Designing an antibody against a multi-ubiquitin domain-containing protein

The target is a multi-ubiquitin domain-containing protein, or possibly one domain of it: MPQPHEIKITVTSALAEHPYQHDYDPQVTATSVLSDSLTAFGFASDGTTRYYLFHDGHEIPPEATVGELAGHAKALHLKLRTETTNG

The site spans strands and loops that mix hydrophobic, polar and charged side chains. The binder is an antibody Fv, which starts as: VH: EVQLVQSGAEVKKPGASVKVSCKASGYTYTNEIFHWVRQAPGQGLEWIGYIRFSNGKTTYRRKFQGRVTMTADTSTSTVYMELSSLRSEDTAVYYCARDNSDSGSLAYWGQGTLVTVSS VL: DVQVTQSPSSLSASVGDRVTITCRSSQSIDDDDDDFQLSWYLHKPGKAPQLLIYEASNRASGVPDRFSGSGSGTDFTLTISSLQPEDFATYYCQQDERLRLTFGQGTKVEIK

Computed backbone of the complex, before any changes:
Amino acid sequence: MPQPHEIKITVTSALAEHPYQHDYDPQVTATSVLSDSLTAFGFASDGTTRYYLFHDGHEIPPEATVGELAGHAKALHLKLRTETTNG
Amino acid sequence: EVQLVQSGAEVKKPGASVKVSCKASGYTYTNEIFHWVRQAPGQGLEWIGYIRFSNGKTTYRRKFQGRVTMTADTSTSTVYMELSSLRSEDTAVYYCARDNSDSGSLAYWGQGTLVTVSS
Amino acid sequence: DVQVTQSPSSLSASVGDRVTITCRSSQSIDDDDDDFQLSWYLHKPGKAPQLLIYEASNRASGVPDRFSGSGSGTDFTLTISSLQPEDFATYYCQQDERLRLTFGQGTKVEIK
Repeated sequence: MPQPHEIKITVTSALAEHPYQHDYDPQVTATSVLSDSLTAFGFASDGTTRYYLFHDGHEIPPEATVGELAGHAKALHLKLRTETTNG
Repeated sequence: EVQLVQSGAEVKKPGASVKVSCKASGYTYTNEIFHWVRQAPGQGLEWIGYIRFSNGKTTYRRKFQGRVTMTADTSTSTVYMELSSLRSEDTAVYYCARDNSDSGSLAYWGQGTLVTVSS
Repeated sequence: DVQVTQSPSSLSASVGDRVTITCRSSQSIDDDDDDFQLSWYLHKPGKAPQLLIYEASNRASGVPDRFSGSGSGTDFTLTISSLQPEDFATYYCQQDERLRLTFGQGTKVEIK
């Protein structure tokens, strides 16, 4: 029985003092990881701020899964970035 | 435009406390970090600590831990720094500055508040 | 504890000279991708510091083209390609490590 098949995700942000870390099943989406990260960092949504995950020089599509992003790796480091829609 | 306006100069005796204010205007970003930085006469810039405006979370440089308290008042868009048990070495210009990006840089600075500690 | 050391502590130069200031961090700043958390500031007496360069090499808004930044890892450089009279100031590098800031000791640039 293959366990754990989970992937350790570390999310960092320049606006957060501590990283967020959690073990995810491979089928979990980037959207879910983002939502968890915002909660962990205490980042508020005001309707004008767009948050996204960034990996390997690129914005991660919201439907991408943790398994797809990690490939063969058992751990993955993602960056949380912001963009203000008013500007 | 973002503006940071600080309270006026203070003269204090050793052992007293000082509370400096920094009022922000012209912003819409909700996760702002306000840093406090000082410069003593003839010295370089020295980081004191920060406060996250939205939730009051603070982190202080170890040197100031136990003597500094930072607070935020969201209703007036004002952050405060209080330094207690003042010594002559605390004579400095105190700046508030805002981190406005994912870059960890301080693009917006208050005009500075001179605090003089003398007997 | 990150230490940031600037070199030189002071220098004198003529208008039009190329000036180079270096900044060395005791810990590598070259983290993943775009996390070069190193900034440069100009500071004149009686005024608030002014941001010149962010993320090691990006010029802040309104900063003249003669200012440029470079470097990675532990070694960073601010270059003024053609010194102007208004560039008399003290320059600081600053590292940001997870919201903890460290400033270099400063480099005073004097115009002859």

HC and LC mark the binder's heavy and light chain residues, numbered sequentially along each chain; unmarked residues belong to the target. All structures here are computed, and each edit's effect is inferred from the predicted interface rather than measured.

1. Q: The starting design cannot be placed reliably on the target, so its contacts are unknown. What do HC Y29->N and LC D32->L do?

A: Predicted binding is improved, and both edits are kept. HC N29 grazes T49 and T84, while LC L32 rests against H77. Leucine may offer that ring a better packing surface, though either edit could be responsible.

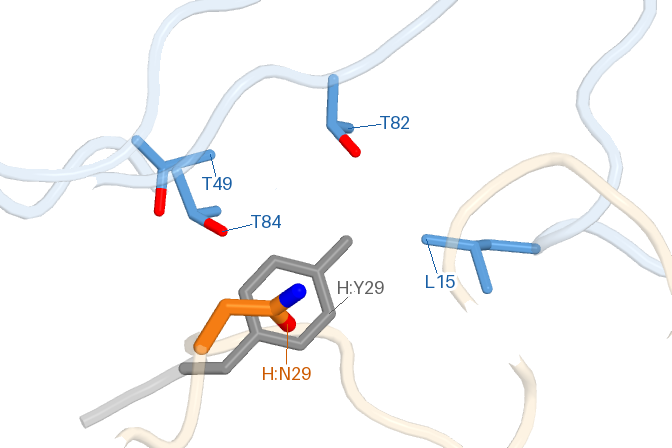
HC Y29->N near T49, T82 and T84, with the old side chain gray, the new one orange and target residues blue. Throughout, dashed lines are the polar contacts of just the one model drawn; the description keeps to bonds found in a majority of the models.

2. Q: HC T59 hydrogen bonds to E17, and LC L99 lies against L15, A16 and E17. How do HC T59->K and LC L99->Q fare?

A: They are predicted to weaken binding greatly and are dropped. No reliable pose emerges. Glutamine may be too polar to replace leucine's packing, but its effect cannot be separated from the lysine's.

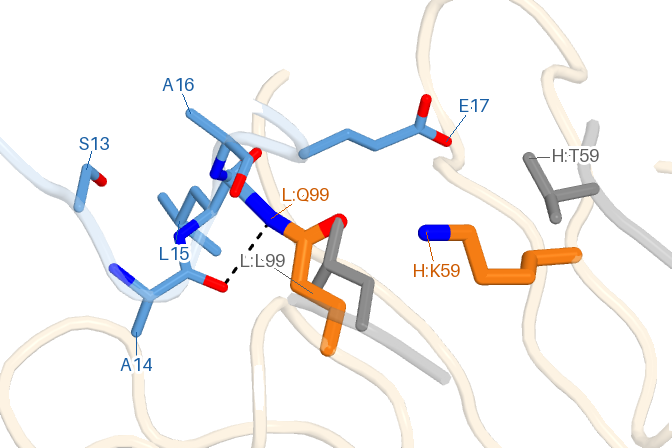
LC L99->Q and HC T59->K with L15, A16 and E17.

3. Q: HC R52 hydrogen bonds to the L15 backbone, and HC T59 to E17. What about HC R52->I with HC T59->H?

A: Predicted binding is sharply reduced, so the best design so far stands. The binder's placement becomes uncertain. One plausible cause is that isoleucine's side chain cannot donate arginine's hydrogen bond.

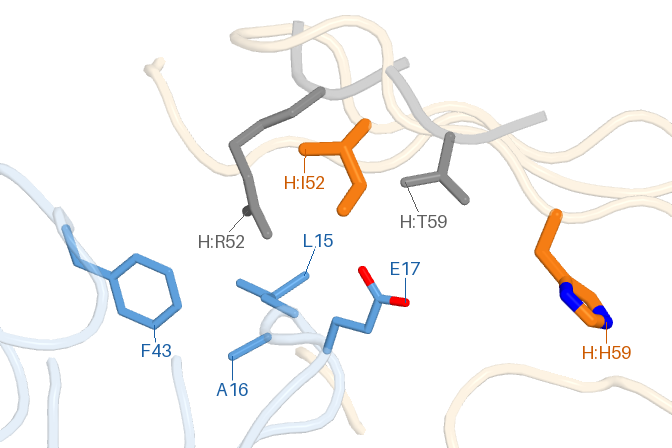
HC R52->I and HC T59->H with L15, E17 and F43.

4. Q: HC N31 touches F43 and hydrogen bonds to Y51, while LC L99 covers L15 through E17. What follows from HC N31->D and LC L99->F?

A: The pair is predicted to be very damaging and is discarded. With no dependable pose, both the added charge and the bulkier ring remain suspects.

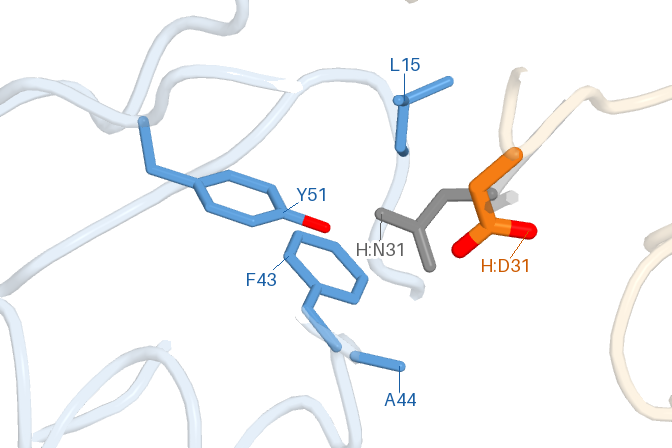
HC N31->D, laid onto the earlier design's pose, with F43, A44 and Y51.

5. Q: HC Y50 hydrogen bonds to E17, and HC R52 to the L15 backbone. What happens with HC Y50->R and HC R52->Q?

A: This design is expected to be a weaker binder and is set aside. Its pose is unresolved. Arginine could in principle pair with E17, but the original bonds may depend on precise side chain reach.

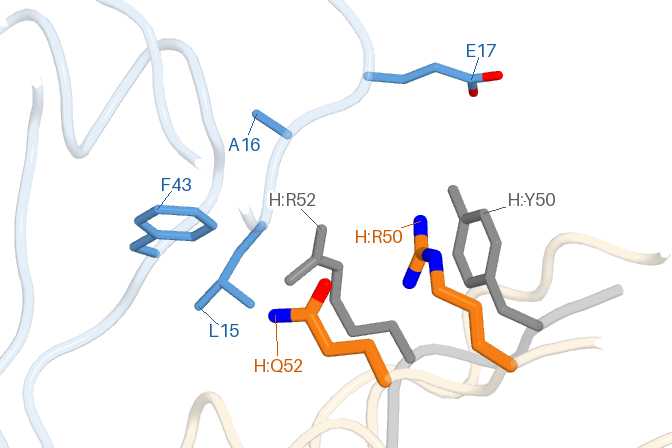
HC Y50->R and HC R52->Q with L15, A16 and E17.

6. Q: HC Y27 leans on T84. What does removing its hydroxyl through HC Y27->F do?

A: Predicted binding is essentially unchanged, and tyrosine stays. HC F27 makes no consistent target contact, suggesting that the T84 packing contributes little here.

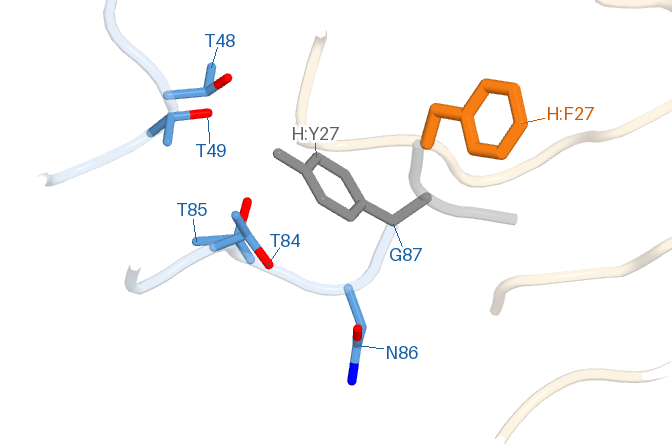
HC Y27->F with T49, T84 and N86.

7. Q: With HC Y27 against T84 and HC R52 bonded to the L15 backbone, how do HC Y27->Q and HC R52->V turn out?

A: They are predicted to impair binding severely, and neither is kept. No clear pose remains. Since the T84 contact looked dispensable in design 6, losing arginine is the likelier cause.

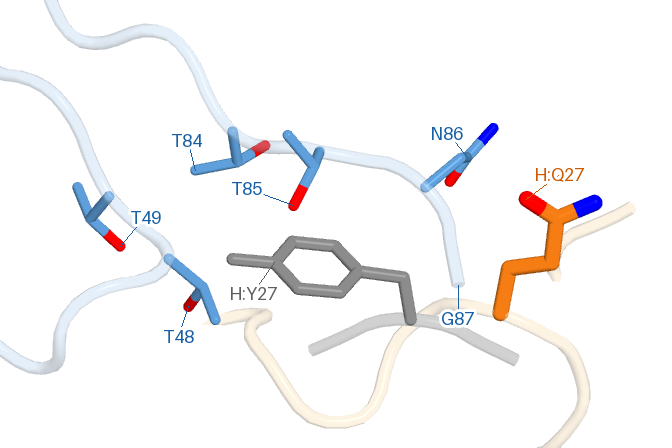
HC Y27->Q, overlaid on the earlier design's pose, with T49 and T84.

8. Q: HC T30 touches D46, HC D102 contacts R81 and hydrogen bonds to T82's side chain and backbone, and LC R98 lies against E17 and P19. What do HC T30->I, HC D102->N and LC R98->N do together?

A: They are predicted to strengthen binding and all carry forward. HC I30 reaches A44 as well as D46, HC N102 retains the R81 packing and T82 backbone bond, and LC N98 only brushes E17 and H18. HC N29 also gains a hydrogen bond to T82. Isoleucine's broader packing may help, but no edit can be credited alone.

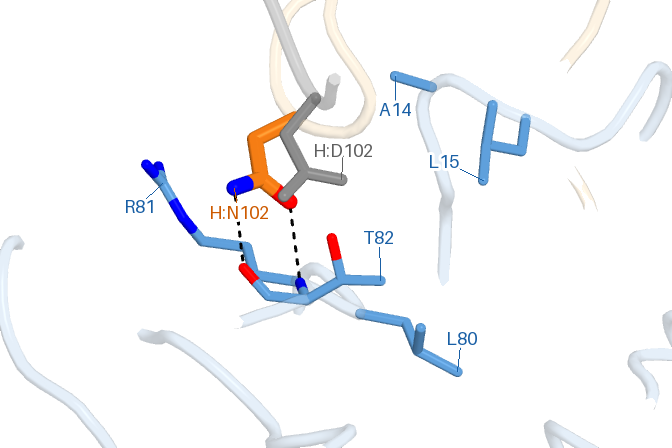
HC D102->N with L15, R81 and T82.

9. Q: HC N31 now touches F43 and hydrogen bonds to Y51 and the A44 backbone. What does HC N31->D do alone?

A: Predicted binding is greatly reduced, so asparagine stays. The binder no longer has a reliable placement. Aspartate has a similar shape but lacks the amide's donor group and adds a negative charge, which probably suits this patch poorly.

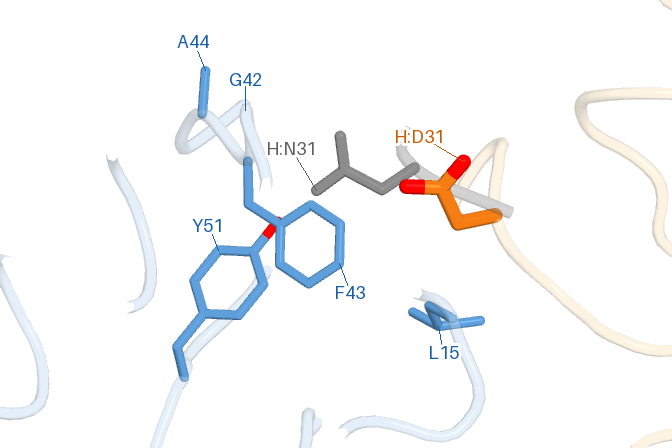
HC N31->D with F43, A44 and Y51.

10. Q: HC R52 bonds to the backbone of L15, and HC S101 sits against the same residue. What comes of HC R52->L with HC S101->R?

A: The result is expected to be a much weaker binder and is dropped. Its pose is uncertain. Leucine cannot supply the hydrogen bond, and the long arginine may crowd L15.

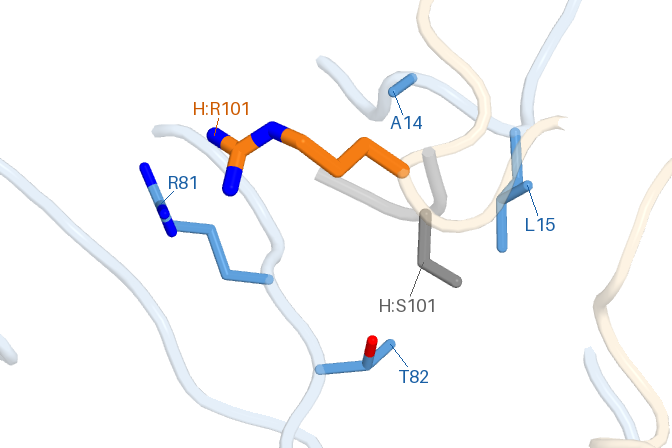
HC S101->R, placed on the earlier design's pose, with A14, L15 and R81.

11. Q: HC I33 only skims L15, while HC S101 packs against it. How do HC I33->L and HC S101->A perform?

A: They are predicted to be advantageous and join the best design so far. Both new side chains pack against L15. Elsewhere, HC N29 gains a hydrogen bond to Y51 and HC N31 gains packing with A44, while HC K57 loses a salt bridge to E17. A snugger, less polar setting for L15 may explain the gain.

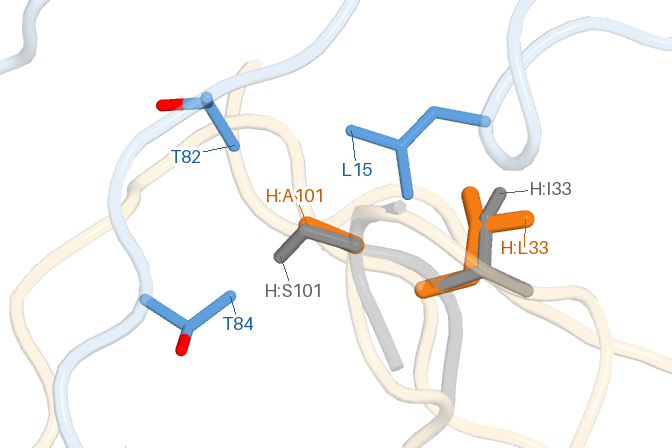
HC I33->L and HC S101->A with L15, T82 and T84.

12. Q: HC D99 lightly touches A14 and L15. What is the effect of HC D99->P?

A: It is predicted to improve binding and is kept. HC P99 merely grazes L15, so contacts do not explain the result. Proline may stiffen the CDR-H3 loop, or removing a charge near L15 may help.

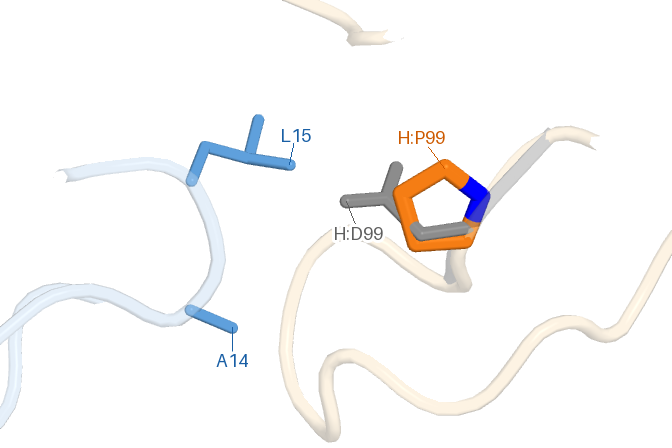
HC D99->P with A14 and L15.

13. Q: HC A107 has no consistent contact with the target. What does HC A107->E do?

A: Predicted binding is about unchanged, and the edit is not adopted. Glutamate finds no lasting partner either, probably because this position lies outside the interface.

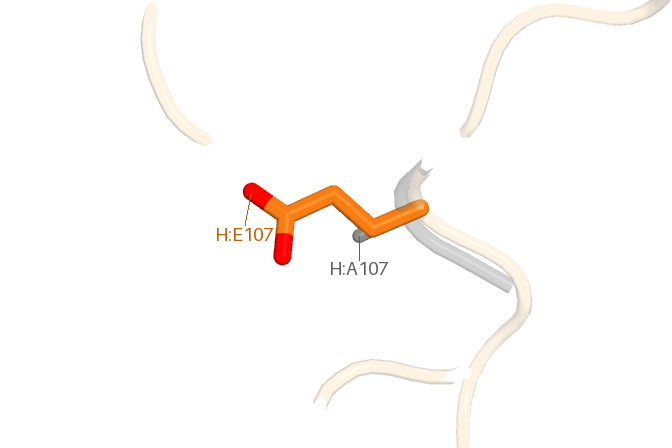
HC A107->E, with no target residue close enough to draw.

14. Q: HC L33 packs against L15, and HC N100 brushes A14 and T84. What about HC L33->V with HC N100->P?

A: Predicted binding is strongly reduced, and both are discarded. The new residues only graze L15. HC A101 loses its L15 packing, HC N31 loses its A44 packing, and HC N29 bonds to T82 instead of Y51. New contacts from HC Y27 to N86 and LC D33 to K79 apparently cannot compensate. The shorter valine or a proline-altered loop may loosen the fit around L15.

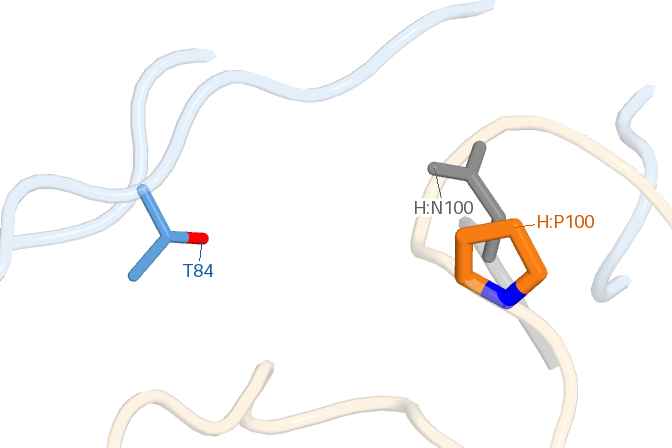
HC N100->P with T84.

15. Q: LC D35 forms a salt bridge with K79. How does LC D35->V fare?

A: It is predicted to be tolerated, with no clear gain, so aspartate stays. Valine makes no steady contact. The salt bridge seems to add little, as is common for charge pairs exposed to water.

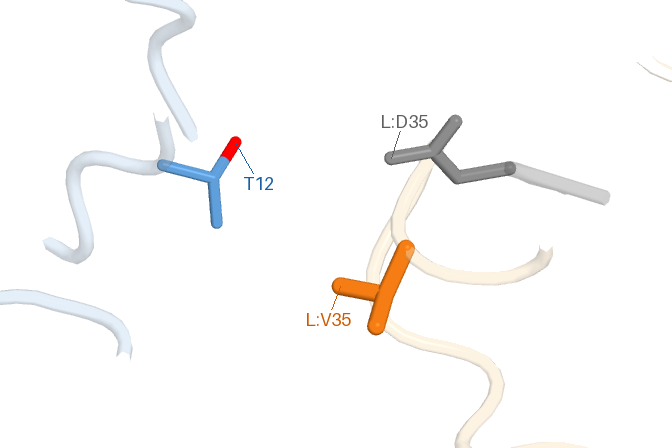
LC D35->V with T12, the old binder laid onto the new pose.

16. Q: HC N31 packs against F43 and A44 and bonds to Y51 and the A44 backbone, while LC D35 pairs with K79. What if HC N31->D and LC D35->V are combined?

A: They are predicted to weaken binding and are left out. HC D31 keeps the hydrogen bonds and F43 contact but loses the A44 packing, and LC V35 just brushes K79. Designs 9 and 15 point to HC D31, whose charge may be costly even when the bonds survive.

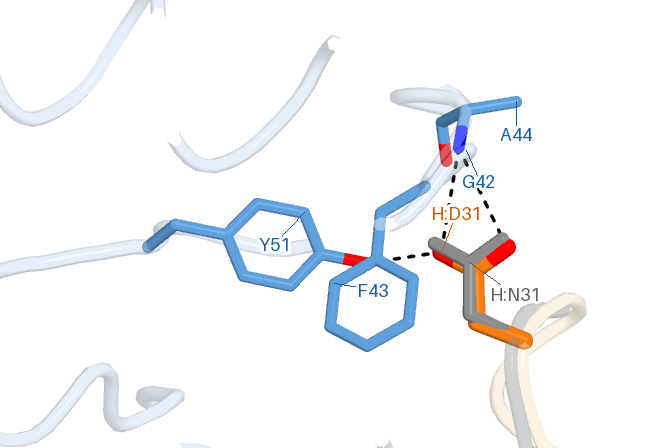
HC N31->D with G42, F43, A44 and Y51.

17. Q: HC R52 bonds to the L15 backbone, and LC D33 lightly touches H77. What do HC R52->L and LC D33->H do?

A: They are predicted to be highly damaging and are not kept. No trustworthy pose results. The lost backbone bond is again the likely reason, although HC R52 is never edited alone.

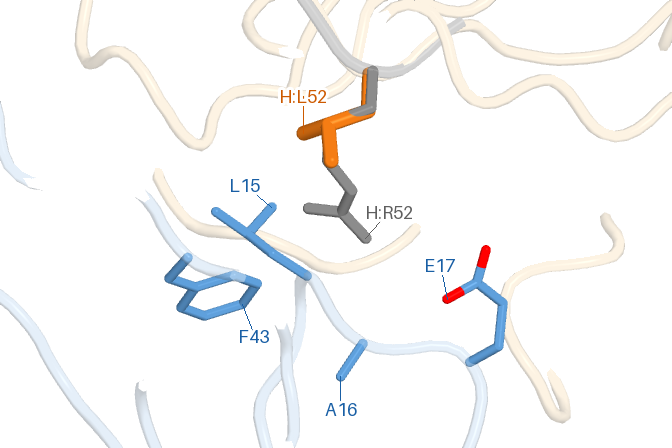
HC R52->L, superposed on the earlier design's pose, with L15, E17 and F43.

The overall best is design 12, expected to be a much stronger binder than the start, with moderate confidence in its modelled interface. It carries HC Y29->N, HC T30->I, HC I33->L, HC D99->P, HC S101->A, HC D102->N, LC D32->L and LC R98->N.

Its sequence is: VH: EVQLVQSGAEVKKPGASVKVSCKASGYTNINELFHWVRQAPGQGLEWIGYIRFSNGKTTYRRKFQGRVTMTADTSTSTVYMELSSLRSEDTAVYYCARPNANSGSLAYWGQGTLVTVSS VL: DVQVTQSPSSLSASVGDRVTITCRSSQSIDDLDDDFQLSWYLHKPGKAPQLLIYEASNRASGVPDRFSGSGSGTDFTLTISSLQPEDFATYYCQQDENLRLTFGQGTKVEIK

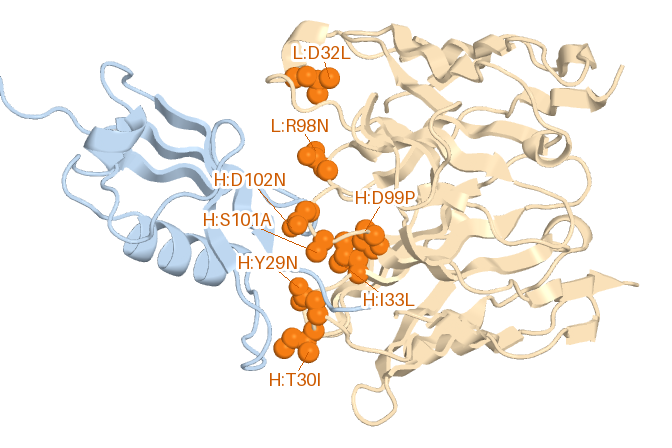
The final complex, with the target pale blue, the binder pale orange and side chains that differ from the start as orange spheres.

The predictions favor a close nonpolar fit around L15, supplied by HC L33, HC A101 and LC L99, with proline nearby at HC position 99. Polar groups complete that patch: HC R52 bonds to the L15 backbone and HC Y50 to E17.

Around F43, A44 and Y51, they favor a neutral amide at HC N31, supported by HC N29 bonding to Y51 and HC I30 packing against A44 and D46. Another amide, HC N102, engages R81 and the T82 backbone. HC Y27, which ends up bonded to T49, and LC D35, paired with K79, appear more forgiving.

The clearest thing to avoid is aspartate at HC position 31. On the less direct evidence of combined edits, the predictions also disfavor replacing HC R52 or LC L99, shortening HC L33, and placing proline at HC position 100 or a bulky charged side chain at HC position 101.